# Fitting a nanobody to a MobA-like NTP transferase domain

How does a binder recognize a surface with so few polar side chains? The site on this target, a MobA-like NTP transferase domain-containing protein from Selenomonas, is made largely of leucine, alanine and other nonpolar residues, spread over helices and loops. Such a surface offers mainly shape, along with whatever backbone groups lie within reach.

Target sequence: MTEDEFSALLLHSSERPEAREALAPYRVRNAILLAAGTGSRLAPLTDKTPKGLLRVRGERLVERQIRQLQAAGIDEIVLVVGHLKEQFAYLADEMGVHIVENPDYRVCNNTSSLYRVLDFLDNSYICSADNYFTENVFTPYVYRSYYAAVYSDVPTREYYLTTNGDGRITEVNIGGAHGWYMLGQVYWSRSFSSKFRALLREEYAEESVRQMLWEQFYMRHIEELALYQKSFSADVIHEFDTLADILAFDANFGA

Starting nanobody (VHH): QVQLQESGGGLVQPGGSLRLSCAASGDISGAIAIGWYRQSPGKQRELVATIETEIILAHVYSVKGRFTISRENAKNAWYLQMNSLKPEDTGVYYCHAFFSVDSNSWGQGTQVTVSS

A model of the two together, with the target as the first chain:
């Protein structure tokens, strides 16, 4: 169906079973939360507390994301842990998440985390557990695979996007200014997930693949793997890479 | 317990300059960030500038290059140089040292007033 037809059906999805049936192929099955990393740029803070469990504006980062996903009707939530993994254990009982361990988190990049959860990949949100969304960006039906993007008027070292006329990402460059860059949640359609799973299974034996961010692996296969840009205001999506980022966002951090 | 004391605030005309000083008493060696916040009338306290002590990296926010943060380890002190001051810079300025999620120190604040 077209995007306009999808949007029209979505307006009636709460009232009309027929609209929900037509939207069924677009129903989000689950979310994958990536929380295995050491957060080394936040050391020594992250030596004792994993980044996803830091309290920012009164909430643990991963708990806020879990609540936002559940509010969108997404109840299958898979949390990939590594660094200080025992501290996440309570989430299984208290919030109903599925915890999956990545034992390779110290020596491999986040393709290794996705490798551990390949069989969960479907109509899936993919998120870093250290992101803070000021509003709920998750929706129960998503039209197509996308990477959230924000605009910058100043130079950054982020992953900048070039899109075609339909909004498909055709090129990604590290570094730029005055452009849209990757920041925030990602959605993978079942078709994308199927291709990604097959490619990663085939290539995972290569050491260079295990050292990649999944975005770098996607870029290697950009002709086959389709992601679309989805634009957000910079006020909606926050990522905390340094202590200064957190202190600028939450004046009461550490109080 | 580390105690922090600000100095150097006061009344200044628009376009003027001030240098704020923070003097720390006690052991500051465990601080992983030091910095300056401000609270303008009717607003929430906001980060103005910080130094991440382990990587010795300074960050300055929302003042378009008019402010500079610096540190003197030998004097157990850090500073905020404020140039080209504007009325919107009016507020109470607090120095701050961050040690952990459970431990940080605040100064009592020094008033900065920029008025024509």

Residues are numbered sequentially along each chain, not by an antibody scheme. All structures and binding effects here come from computer prediction, not laboratory measurement. Each variant is built from and compared with the reference, meaning the best design up to that point.

## I32F

The binder's Ile32, in CDR1, rests against the target's Pro44 and Leu243. Is predicted binding impaired by I32F?

Yes, severely, and the replacement is dropped. The variant has no reliable modelled placement on the target, so its contacts cannot be read. A broad, rigid ring may be too much for this space.

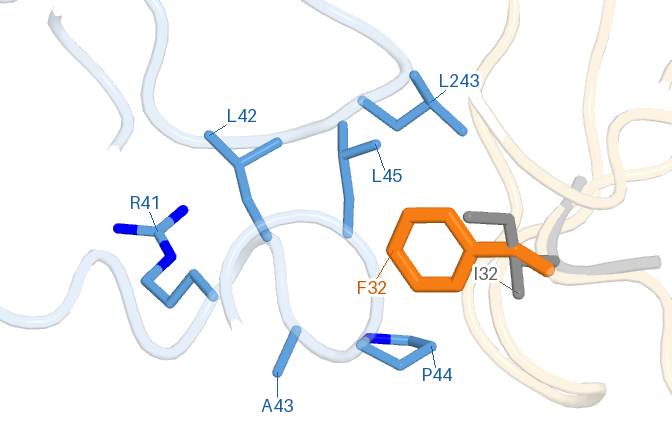
The I32F replacement near target Pro44, Leu45 and Leu243, with the old side chain gray, the new one orange and the target's residues blue. Dashes in these pictures mark polar contacts in a single prediction; some don't hold up in repeat predictions, and the text doesn't count them.

## H59L and V101S

The binder's His59, in CDR2, lies against target Ala244, while Val101, in CDR3, meets target Leu45. Is the variant with H59L and V101S predicted to bind worse than the reference?

Yes, worse, so neither is kept. Leu59 finds no lasting partner, and Ser101 only grazes target Leu45, Gly254 and Ala255. Binder Tyr61 reaches target Val154, but binder Glu52 loses its hydrogen bond to the Leu243 backbone. A small polar serine probably covers leucine poorly, though this pair cannot separate the two effects.

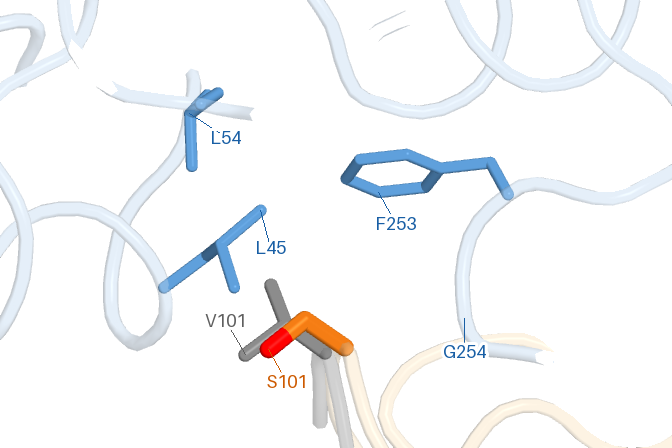
The V101S replacement near target Leu45, Leu54, Phe253 and Gly254.

## S100W and D102S

In the binder's CDR3, Ser100 and Asp102 each just brush target Gly254. Will S100W and D102S let the binder engage the target more strongly?

No, the prediction is for much weaker engagement, and the reference stands. No dependable arrangement of the complex emerges. The bulk of tryptophan could disturb the loop, but either replacement might contribute.

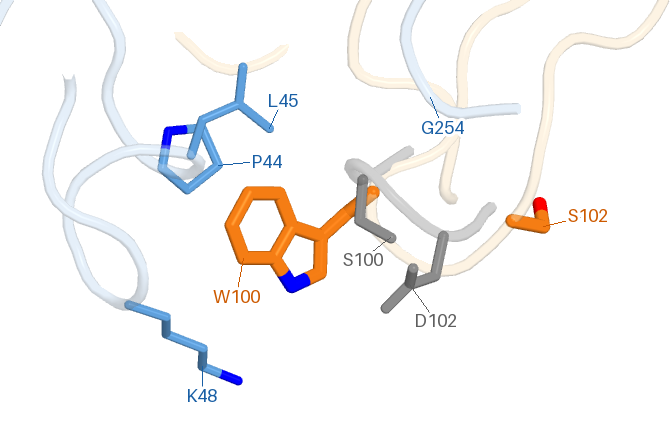
The S100W and D102S replacements near target Pro44, Leu45, Lys48 and Gly254.

## F98L and D102S

The binder's Phe98, in CDR3, sits among target Leu45, Leu243, Leu247 and Phe253, and Asp102 skims Gly254. Could F98L with D102S give the binder a tighter hold?

No, the modelled hold stays similar, and the pair is not adopted. Leu98 retains only Leu243 and Phe253, while Ser102 still skims Gly254. Binder His59 leaves target Ala244, but binder Ile32 picks up Leu45, and binder Ser103 forms a backbone-to-backbone hydrogen bond with Gly254. These gains may offset the losses. Since D102S is tolerated here, S100W becomes the likelier cause of the previous result.

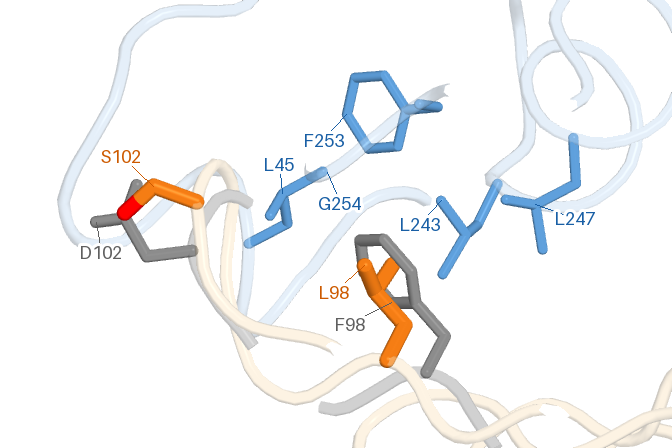
The F98L and D102S replacements near target Leu45, Leu243, Leu247, Phe253 and Gly254.

## E52Y

The binder's Glu52, in CDR2, hydrogen-bonds to the backbone of target Leu243 and leans on Ala244. Does E52Y impair binding?

Yes, predicted binding falls sharply, and Glu52 stays. The variant cannot be placed on the target with confidence. Backbone NH groups at the start of a helix often lack partners, and a carboxylate suits them well; tyrosine probably cannot reproduce that fit.

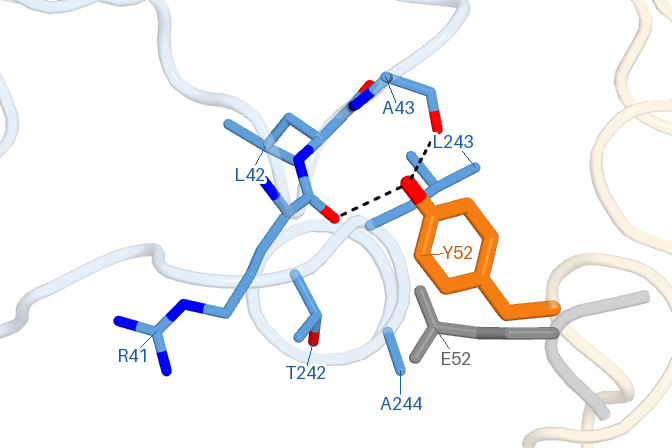
The E52Y replacement near target Thr242, Leu243 and Ala244.

## I32L

Binder Ile32 contacts target Pro44 and Leu243. Is the I32L variant expected to bind worse than the reference?

No, it is predicted to bind better, and it becomes the reference. Leu32 keeps Pro44 but gives up Leu243, so the contacts do not explain the gain. The two side chains are the same size, and moving the branch away from the backbone may simply ease the fit.

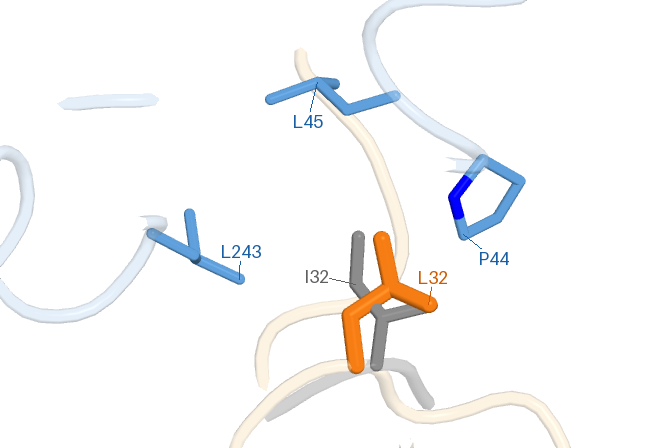
The I32L replacement near target Pro44, Leu45 and Leu243.

## S103Y

The binder's Ser103, in CDR3, makes only glancing contact with target Gly254. Will S103Y let the binder engage the target more strongly?

No, about as strongly in the prediction, so serine remains. Tyr103 makes the same faint contact, which suggests that the ring finds little target surface to cover.

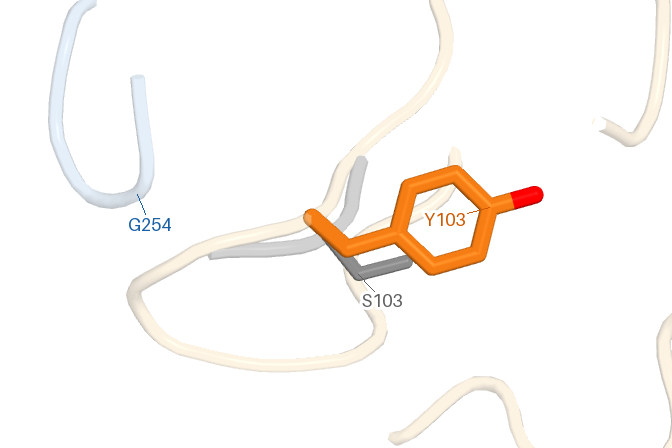
The S103Y replacement near target Gly254.

## H59Y

Binder His59 rests on target Ala244. Could H59Y tighten the binder's hold?

No, the computed hold is far looser, and the variant is set aside. Tyr59 has no consistent target contact, and binder Tyr61 shifts from target Ala248 to Val154. Binder Glu52 gains packing against Leu243 and a hydrogen bond to the Ala244 backbone, yet the design still fares badly. The longer aromatic side chain may push this face of the nanobody out of position.

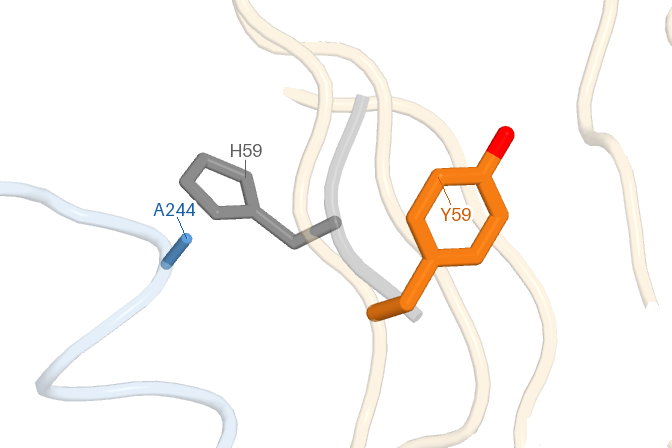
The H59Y replacement near target Ala244.

## A33I and I55D

The binder's Ala33, in CDR1, touches target Leu243, while Ile55, in CDR2, has no regular partner on the target. Is binding impaired by A33I with I55D?

Yes, greatly, according to the prediction, and both are discarded. Ile33 spreads over target Leu243, Ala244 and Leu247, and Asp55 stays clear of the target. However, binder Glu52 loses its hydrogen bond to Leu243, and both Glu52 and binder His59 come off Ala244. Isoleucine may wedge CDR2 away from the helix, although the new charge could also matter.

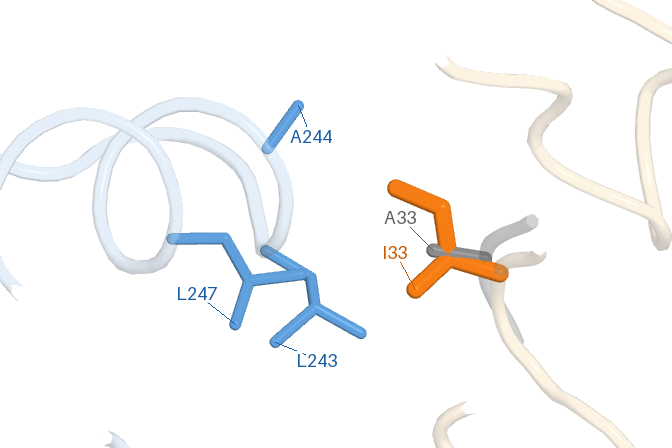
The A33I replacement near target Leu243, Ala244 and Leu247.

## V101I and D102G

In the reference, binder Val101 meets target Leu45 and Phe253, and binder Asp102 grazes Gly254. Is the variant with V101I and D102G worse at binding?

No, its predicted binding is better, and it takes over as the reference. Ile101 lies against Leu45 and Gly254, and Gly102 forms a backbone-to-backbone hydrogen bond with Gly254. Glycine's flexibility may let the main chains pair while isoleucine supplies nonpolar cover, but the credit cannot be divided between them.

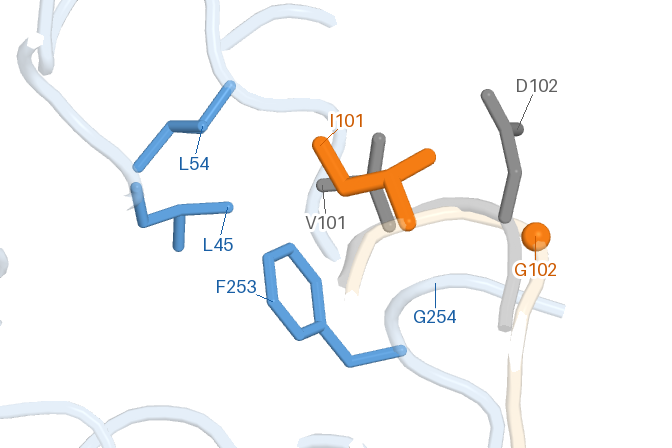
The V101I and D102G replacements near target Leu45, Leu54, Phe253 and Gly254.

## N104V

The binder's Asn104, in CDR3, hydrogen-bonds to the backbone of target Gly254. Will N104V let the binder engage the target more strongly?

Yes, more strongly in the model, and the replacement joins the reference. Val104 nestles against Gly254, which binder Ile101 no longer touches. Binder Tyr37 gains a hydrogen bond to the backbone of target Leu247, and binder His96 now meets that same leucine. Giving up an amide that is costly to strip of water may be worthwhile when the neighbors settle closer.

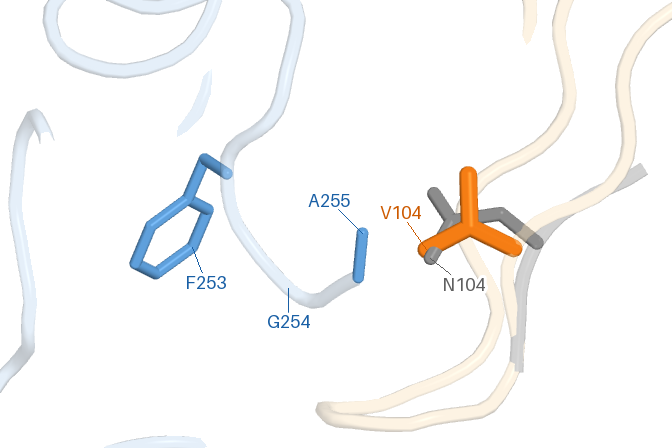
The N104V replacement near target Phe253, Gly254 and Ala255.

## L32Q

Binder Leu32 now contacts both Pro44 and Leu45 of the target. Could L32Q give the binder a tighter hold?

No, the expected hold stays similar, and leucine is retained. Gln32 keeps only Pro44. Since a polar side chain does about as well, shape may matter more here than greasiness: leucine and glutamine both lack isoleucine's branch beside the backbone and phenylalanine's ring.

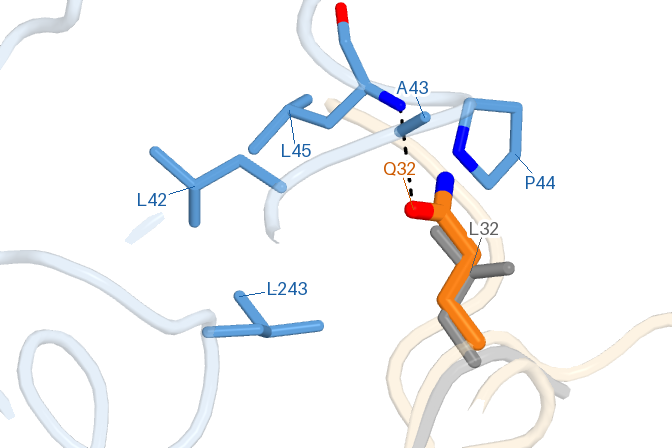
The L32Q replacement near target Pro44, Leu45 and Leu243.

## G102W

Binder Gly102 pairs its backbone with that of target Gly254. Is predicted binding impaired by G102W?

Yes, it is impaired, so glycine stays. Trp102 loses the hydrogen bond and hardly reaches Gly254, and a new contact between binder Glu54 and target Pro44 does not compensate. The large side chain probably keeps the loop from the shape that backbone pairing needs.

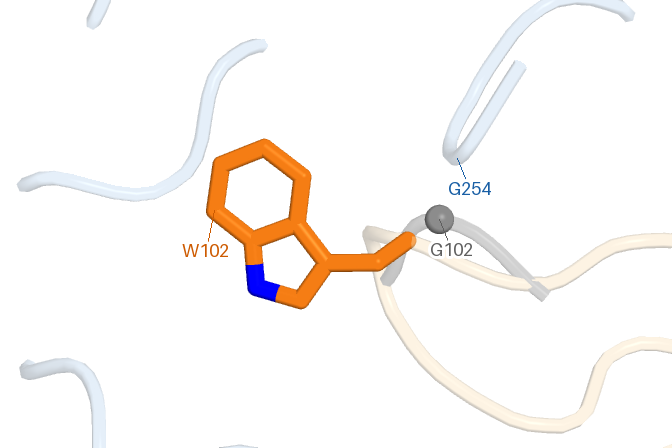
The G102W replacement near target Gly254.

## H59L

Binder His59 still lies against target Ala244. With H59L alone, is the variant worse at binding than the reference?

No, the two are predicted to be comparable, and histidine is kept. Leu59 makes no stable target contact, while binder Tyr61 gains target Val154 and binder Ile101 regains Gly254. The histidine contact seems dispensable, so tyrosine's penalty more likely reflects its bulk. This also casts suspicion on V101S in the earlier pair, although the reference has since changed.

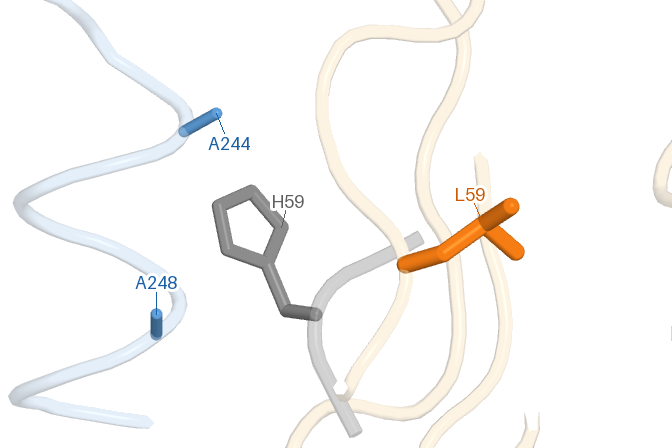
The H59L replacement near target Ala244 and Ala248.

## E52F

Binder Glu52 now lies against target Leu243 and Ala244 and hydrogen-bonds to both backbones. Will E52F let the binder engage the target more strongly?

No, less strongly by prediction, and the reference is unchanged. Phe52 touches the same residues but cannot make the hydrogen bonds. Binder Ala33 also loses target Leu243, and binder His59 loses Ala244. As with tyrosine, a ring appears to be a poor substitute for the carboxylate.

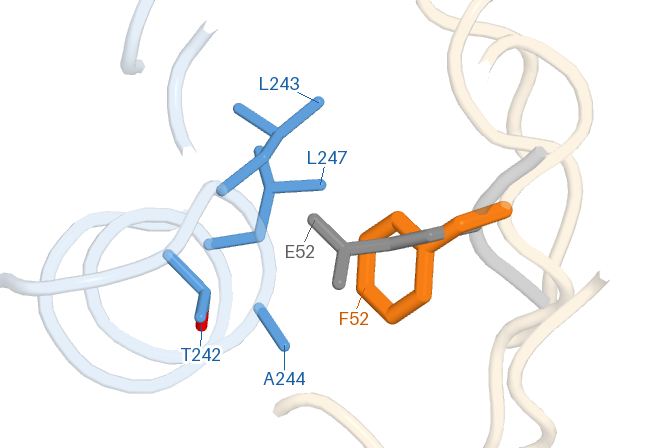
The E52F replacement near target Thr242, Leu243, Ala244 and Leu247.

## T50I

The binder's Thr50, in CDR2, rests on target Ala244. Could T50I give the binder a tighter hold?

No, the modelled hold is much the same, and threonine stays. Ile50 extends to target Leu247, as does binder Phe98, and binder Ile101 touches Gly254. Binder Leu47, however, loses Leu247, so the cover on that leucine seems mostly to be redistributed.

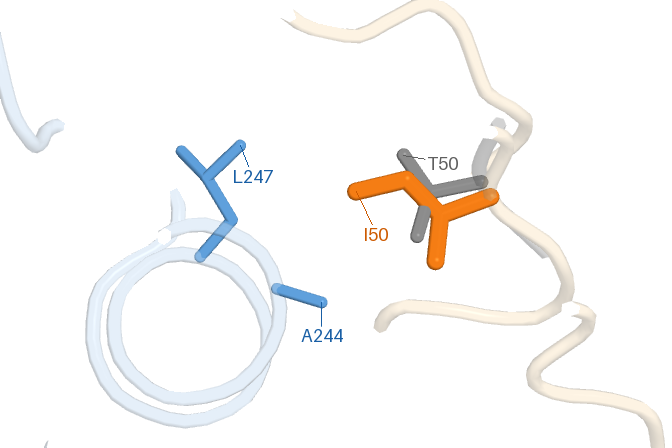
The T50I replacement near target Ala244 and Leu247.

## What this target wants

The best design overall carries I32L, V101I, D102G and N104V. It is predicted to bind far better than the starting nanobody, with a confidently modelled interface.

Final sequence: QVQLQESGGGLVQPGGSLRLSCAASGDISGALAIGWYRQSPGKQRELVATIETEIILAHVYSVKGRFTISRENAKNAWYLQMNSLKPEDTGVYYCHAFFSIGSVSWGQGTQVTVSS

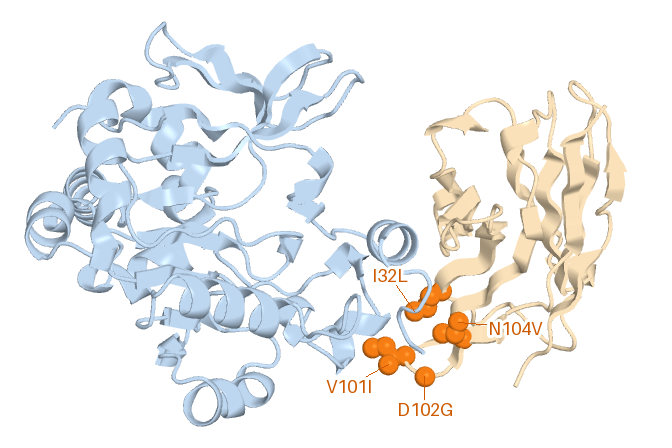
The whole final complex, with the target pale blue, the binder pale orange and the side chains that differ from the start as orange spheres.

The predictions favor nonpolar cover combined with hydrogen bonds to the target's backbone. Binder Phe98 spans target Leu45, Leu243, Phe253 and Gly254, though leucine is tolerated there alongside D102S. Binder Tyr37, Leu47, His96 and Trp106 together cover target Leu247, Ala248 and Ala251, with Tyr37 also bonding to the Leu247 backbone.

At binder position 52 the predictions favor glutamate, bonded to the backbone of target Leu243 and Ala244. At binder position 32, beside target Pro44, they favor leucine or glutamine. In CDR3 they favor isoleucine at 101 against target Leu45, together with glycine at 102 for backbone pairing with Gly254, and valine at 104. Binder positions 50 and 103 appear more forgiving.

The main thing the predictions warn against is misplaced bulk: phenylalanine at binder position 32, aromatic rings at 52, tyrosine at 59 and tryptophan at 102. Tryptophan at 100, isoleucine at 33 and serine at 101 are also suspect, although each appears only with a second replacement.